Q: The target is a putative metalloprotease from pithoviruses, possibly a single domain of it: MVISDCSTDVILPQKECGDDDCCDKPTKTQVIKVKNSGNCPVFVKPARGNNIHSDCDEDKIVLRCGENTELANCSTTWYVISGRD
The starting binder is a 94-residue minibinder: GLSSGKLLKAANFKFITKNGKLIKIPVLLVGNRIIINLKITDIKTGKIKRIYIEVRMSKKLAKKKFDKIEKILKKIKKDPGDFKLEQIMKVLAN

Predicted structure:
Amino acid sequence: MVISDCSTDVILPQKECGDDDCCDKPTKTQVIKVKNSGNCPVFVKPARGNNIHSDCDEDKIVLRCGENTELANCSTTWYVISGRD
Amino acid sequence: GLSSGKLLKAANFKFITKNGKLIKIPVLLVGNRIIINLKITDIKTGKIKRIYIEVRMSKKLAKKKFDKIEKILKKIKKDPGDFKLEQIMKVLAN
């Protein structure tokens, strides 16, 4: 059986810190929703230097057909506000 | 869900990459949201990927980011090479 890799990575927009203190400069929250309407998996991942808040050690969200996730950032951390985590 | 609000700008790009992918990308500015509705068709296999992305931010920033996305897609259309969605997502960084 041949397993073809048809997945797509969606890298969340990179969020930066200020020069003095990355965690003390609030940025305006972007809210991003990603929906997979195809049969290939979509992996939602943070940009380098960012993370998705999770109690698990995995720093990605897997979306299968019809699944979605919605995230909002606070500084360099993305929080899931609905959908798959 | 589906965006509600006023459609302010729209752009629709279609091109074929060097590696045989047909790319269709309507990009919309609706109120304070940018909507990217990506369809990728592998011409050789017929395999289709569909990814919907909606990003909400301040109205002023959304307009600026939309204009940058449009400029990037115009450049990509002229010389597509290997299109990657990350090229667009990077524009949304701050």
Where do they meet?

A: The binder's fourth strand pairs with the target's backbone from Val31 to Ser37. Binder Ile51, Ile53 and Val55 rest against a largely nonpolar patch including target Val10, Ile32 and Val42, while its second helix and tail reach target Pro13 to Glu16. All structures and outcomes here are computed, and none has been checked by experiment.

Q: Each step mutates the incumbent, the best binder so far. What comes of isoleucine 53 to valine, leucine 85 to arginine, methionine 89 to leucine and alanine 93 to isoleucine?

A: Predicted binding is greatly reduced, with no reliable pose. Ile53 and Met89 normally touch target Ile32 and Pro13, so shorter replacements may loosen the fit.

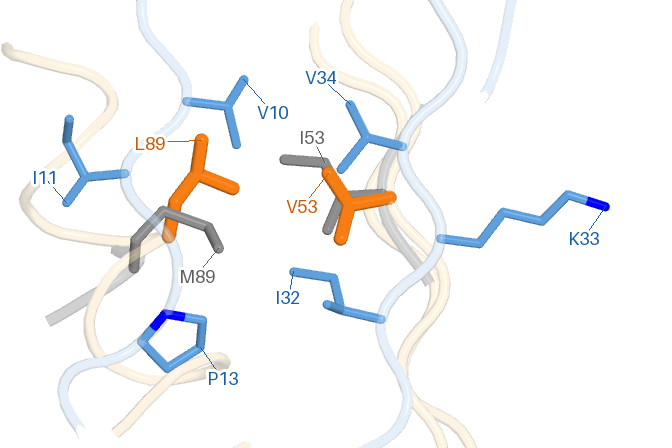
Isoleucine 53 to valine and methionine 89 to leucine, overlaid on the earlier pose near target Ile32 and Pro13, with old side chains gray, new ones orange and target residues blue. Each close-up shows one of several predicted models, with close polar atoms joined by dashes; only those that persist from model to model count as bonds in the text.

Q: And lysine 49 to tyrosine with serine 58 to methionine?

A: Computed binding goes up, making this the incumbent. Tyr49 gives up lysine's hydrogen bonds to target Cys6 and Thr8 but lies against both Cys6 and Cys40. Met58 reaches target Pro26 and Thr27, where serine had no lasting contact. Either could help by burying nonpolar surface.

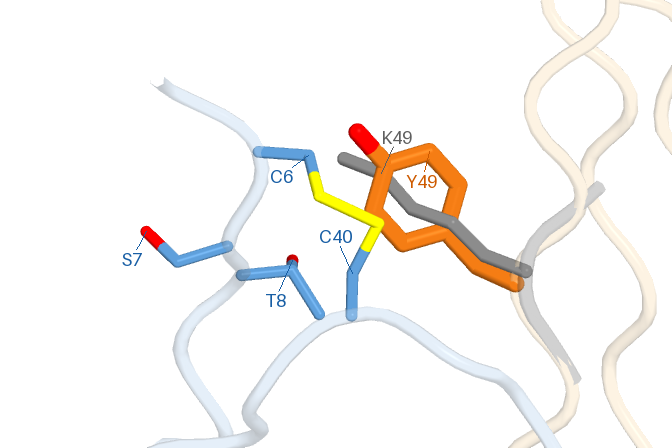
Lysine 49 to tyrosine beside target Cys6, Thr8 and Cys40.

Q: What about arginine 56 to asparagine, glutamate 86 to aspartate, leucine 92 to alanine and alanine 93 to arginine?

A: These are predicted to destabilize the complex severely, leaving its geometry uncertain. The first three shorten side chains that touch target Val31, Ile11 and Pro13, respectively, which may cost packing.

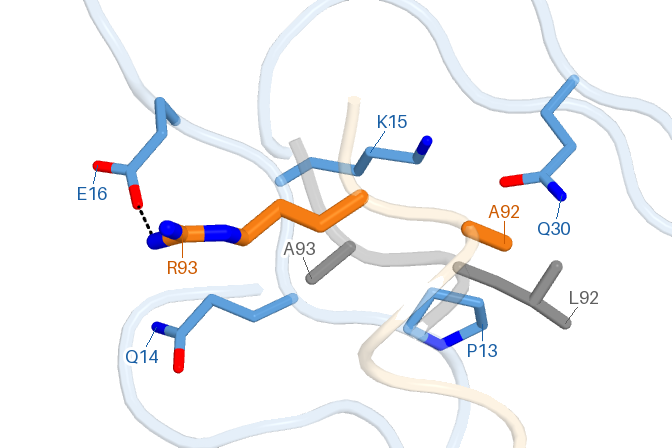
Leucine 92 to alanine and alanine 93 to arginine near target Pro13 and Gln14.

Q: Isoleucine 48 to asparagine and valine 55 to serine?

A: Computed binding drops sharply. Position 48 only grazes the target either way. Ser55 hydrogen-bonds to target Gln30 but loses valine's packing there and on Ile32, and binder Ile53 also leaves Ile32. The polar bond seems a poor substitute for nonpolar cover.

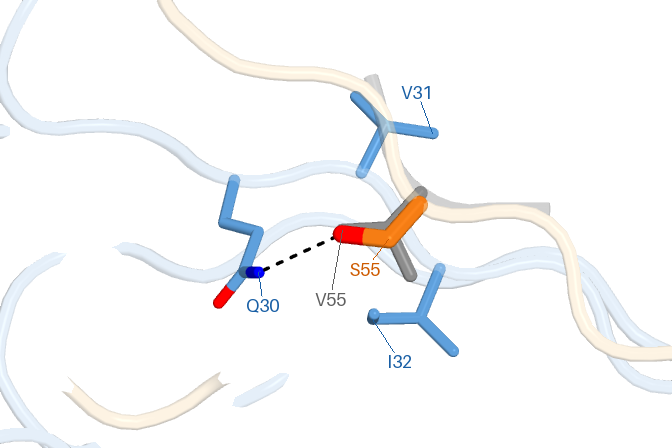
Valine 55 to serine beside target Gln30 and Ile32.

Q: How do isoleucine 48 to glutamate and glutamate 54 to leucine fare?

A: Predicted binding is reduced. Leu54 keeps the backbone bond to target Lys33, and position 48 stays peripheral, so the contacts offer little explanation. Losing a negative charge near that lysine might matter.

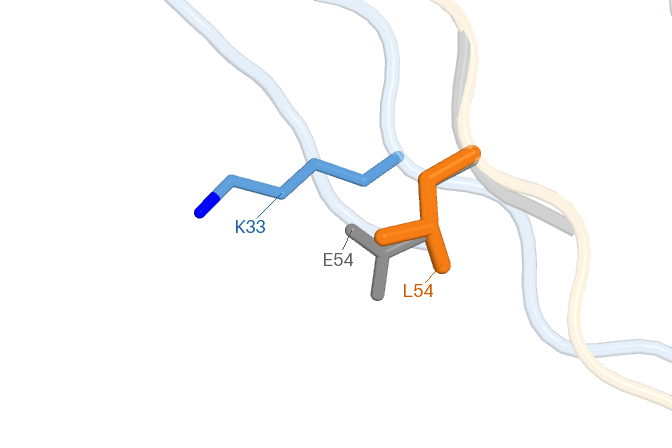
Glutamate 54 to leucine beside target Lys33.

Q: Next, isoleucine 51 to threonine, glutamate 54 to glycine, valine 55 to isoleucine and methionine 89 to phenylalanine?

A: The set is expected to reduce affinity greatly, and no trustworthy pose emerges. Threonine brings a hydroxyl to where Ile51 meets target Val10 and Val42, and glycine may make the pairing strand too flexible.

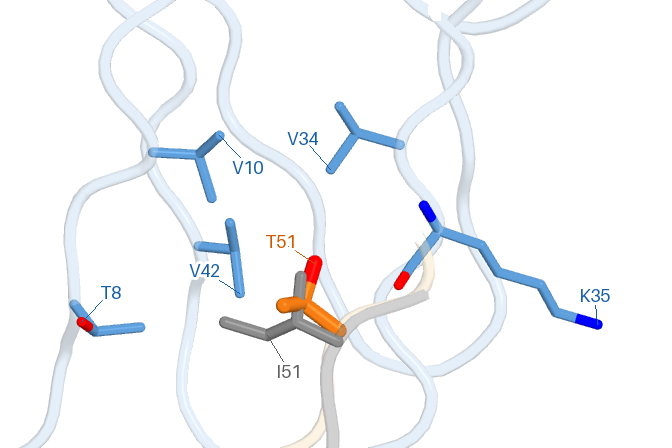
Isoleucine 51 to threonine, overlaid on the earlier pose near target Val10 and Val42.

Q: Isoleucine 51 to glutamate with valine 55 to threonine?

A: Computed binding falls steeply, without a dependable pose. Both residues normally cover the target's nonpolar patch, where burying a charge or a hydroxyl is probably costly.

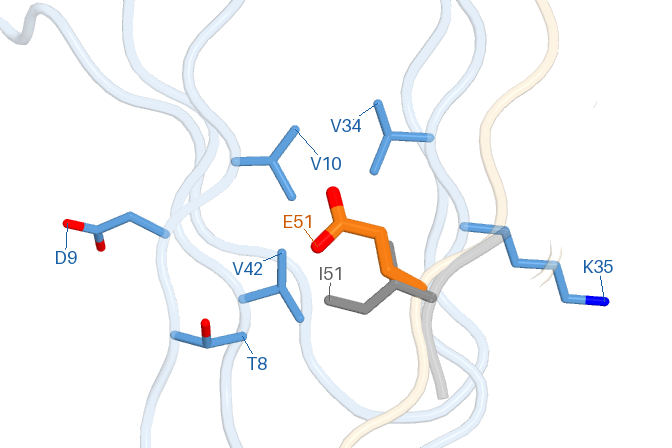
Isoleucine 51 to glutamate, overlaid on the earlier pose near target Thr8, Val10 and Val42.

Q: What of tyrosine 49 to phenylalanine, tyrosine 52 to histidine, isoleucine 53 to arginine and asparagine 94 to glutamate?

A: Predicted binding is much reduced, and the binder's placement is unclear. Arginine looks ill suited to Ile53's seat on target Ile32 and Val34, though changes beside target Cys40, Lys35 and Gln14 could contribute.

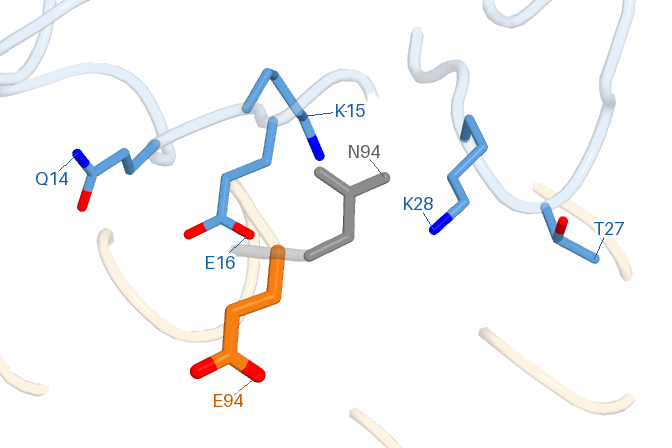
Asparagine 94 to glutamate, overlaid on the earlier pose near target Gln14 and Lys28.

Q: Glutamate 54 to tryptophan, methionine 57 to asparagine, leucine 85 to lysine and alanine 93 to leucine?

A: They are predicted to destabilize the complex strongly, with no convincing pose. Met57 and Leu85 only brush the target, so they may instead support the binder's fold. Added bulk near target Lys33 or Gln14 is another possible cause.

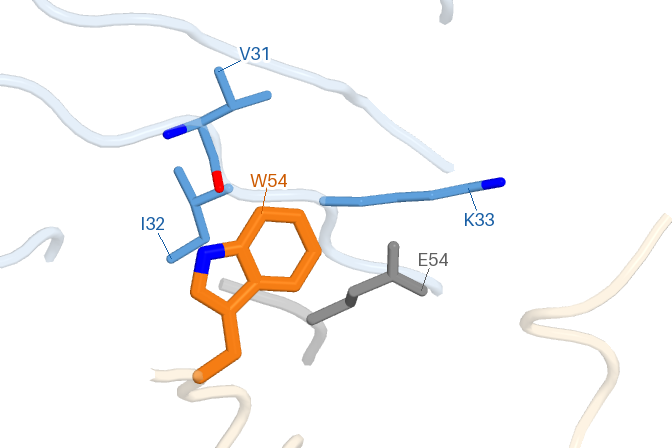
Glutamate 54 to tryptophan, overlaid on the earlier pose beside target Lys33.

Q: And lysine 47 to methionine, isoleucine 51 to leucine, glutamate 54 to glutamine and arginine 56 to lysine?

A: Computed binding goes far down. Met47 trades target Ile3 for Cys40, Leu51 still meets Val10 and Val42, and the backbone pairing survives. Packing on target Val31 and Ile11 disappears, but that hardly explains so large a loss.

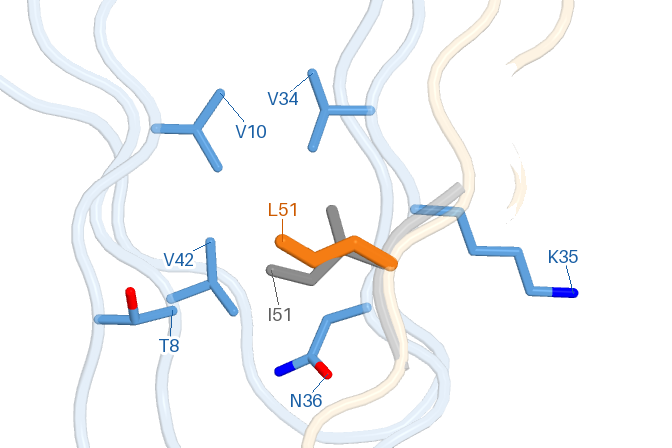
Isoleucine 51 to leucine near target Val10 and Val42.

Q: What happens with leucine 92 to aspartate and asparagine 94 to leucine?

A: A large loss of affinity is expected. Leu92's packing on target Pro13 and its backbone bonds vanish, as does Asn94's bond to Gln14. Binder Ala93 also lets go, suggesting that the whole tail is released.

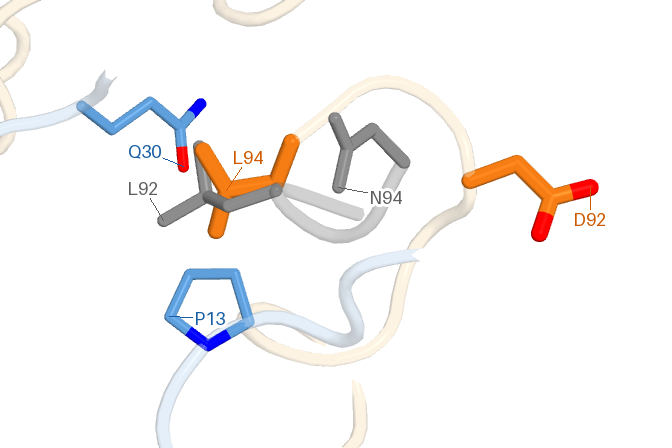
Leucine 92 to aspartate and asparagine 94 to leucine near target Pro13 and Gln30, with the old binder overlaid on the new pose.

Q: Isoleucine 51 to glutamate again, now with alanine 93 to leucine?

A: Predicted binding is heavily reduced, and the pose is unresolved. Both variants carrying Glu51 fare this way, consistent with target Val10 and Val42 disfavoring charge, though neither isolates it.

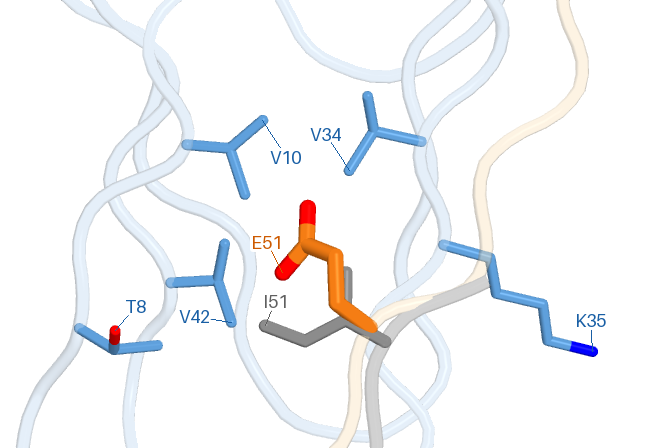
Isoleucine 51 to glutamate, overlaid on the earlier pose beside target Val10 and Val42.

Q: How about serine 3 to proline, tyrosine 49 to glutamine, arginine 56 to glutamate and alanine 93 to glycine?

A: Predicted binding is improved, and this becomes the incumbent. Gln49 hydrogen-bonds to target Thr8 while still touching Cys40. Glu56 loses its packing on target Val31 but keeps the backbone bond, and its charge may suit nearby Lys33. Gly93 only skims the target and Pro3 has no stable contact. No single mutation can take the credit.

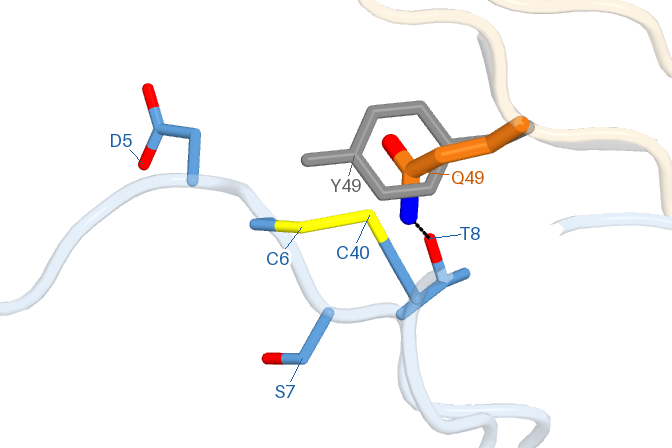
Tyrosine 49 to glutamine beside target Thr8 and Cys40.

Q: Isoleucine 40 to leucine and glutamate 56 to aspartate?

A: Computed binding goes down. Binder position 40 loses a faint contact with target Thr8, and Met58 slips off target Pro26. Asp56 still pairs with target Val31, but aspartate generally favors strands less than glutamate does.

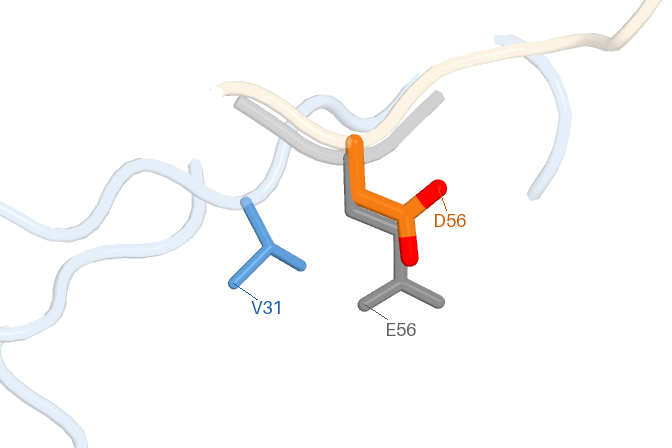
Glutamate 56 to aspartate beside target Val31.

Q: What about arginine 50 to glycine with methionine 57 to isoleucine?

A: The pair is expected to reduce affinity. Gly50 adds backbone bonds at target Ser37 and Gly38 but loses arginine's packing, while position 57 stays marginal. Binder Ile53, Met58 and Leu92 lose target Val10, Pro26 and Pro13, respectively, perhaps outweighing the new bonds.

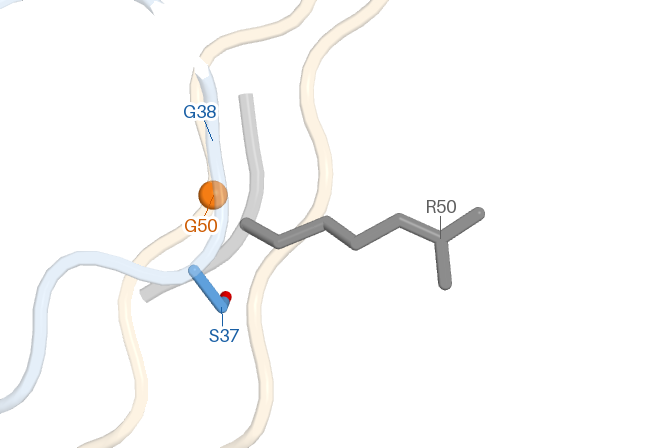
Arginine 50 to glycine beside target Ser37 and Gly38.

Q: Lysine 21 to alanine, glutamate 54 to glutamine, methionine 89 to glutamate and asparagine 94 to aspartate?

A: Predicted binding is reduced. Asp94 gains a salt bridge with target Lys15, and Glu89 moves from Pro13 to Val10 and Ile11, displacing binder Glu86's contact there. Position 21 stays clear of the target and Gln54 keeps its backbone bond. Placing charge against nonpolar residues may offset the gains.

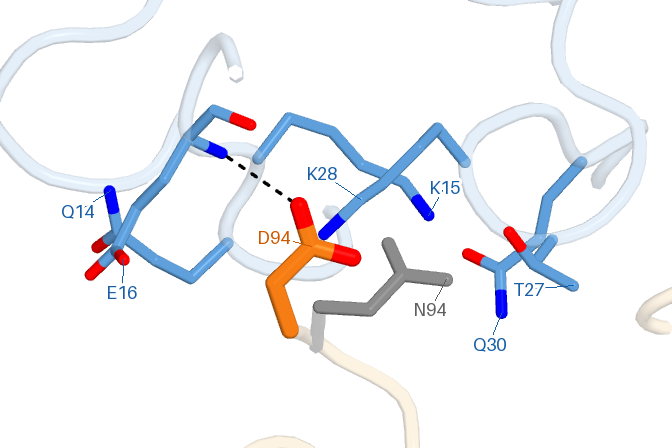
Asparagine 94 to aspartate near target Gln14, Lys15 and Glu16.

Q: And isoleucine 48 to leucine, tyrosine 52 to glycine, glutamate 54 to aspartate and leucine 92 to valine?

A: Computed binding plunges, with no credible pose. Glycine and aspartate are poor strand formers, here placed opposite target Lys35 and Lys33, and valine may fall short of Pro13.

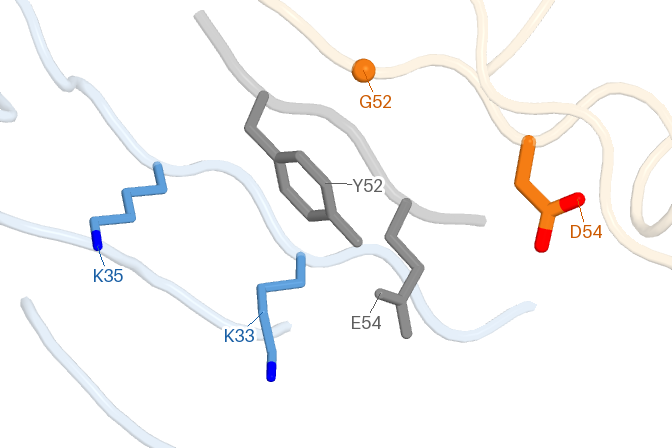
Tyrosine 52 to glycine and glutamate 54 to aspartate, overlaid on the earlier pose near target Lys35 and Lys33.

Q: Which design comes out best?

A: The incumbent carrying Pro3, Gln49, Glu56, Met58 and Gly93, whose predicted binding is far better than the start's, with a confidently modelled interface: GLPSGKLLKAANFKFITKNGKLIKIPVLLVGNRIIINLKITDIKTGKIQRIYIEVEMMKKLAKKKFDKIEKILKKIKKDPGDFKLEQIMKVLGN

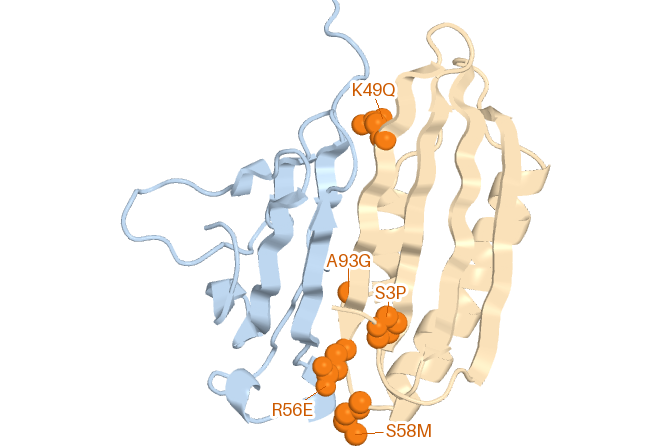
The final complex, with the target pale blue, the binder pale orange and side chains that differ from the start as orange spheres.

Q: What does this target want from a binder?

A: The predictions favor a strand whose residues 50, 52, 54 and 56 pair with target Ser37, Lys35, Lys33 and Val31, ideally with glutamate at 54. Branched nonpolar side chains at 51, 53 and 55 cover the patch around target Val10, Ile32, Val34 and Val42. At the edges, they favor Gln49 by target Thr8, Met58 on Pro26 and Thr27, Met89 and Leu92 on Pro13, and a small residue 93 before Asn94, which holds Gln14.

They disfavor polar groups on the nonpolar patch, glycine or aspartate in the pairing strand, and extra hydrogen bonds bought at the expense of packing. Since mutations always come in groups, each preference remains an inference.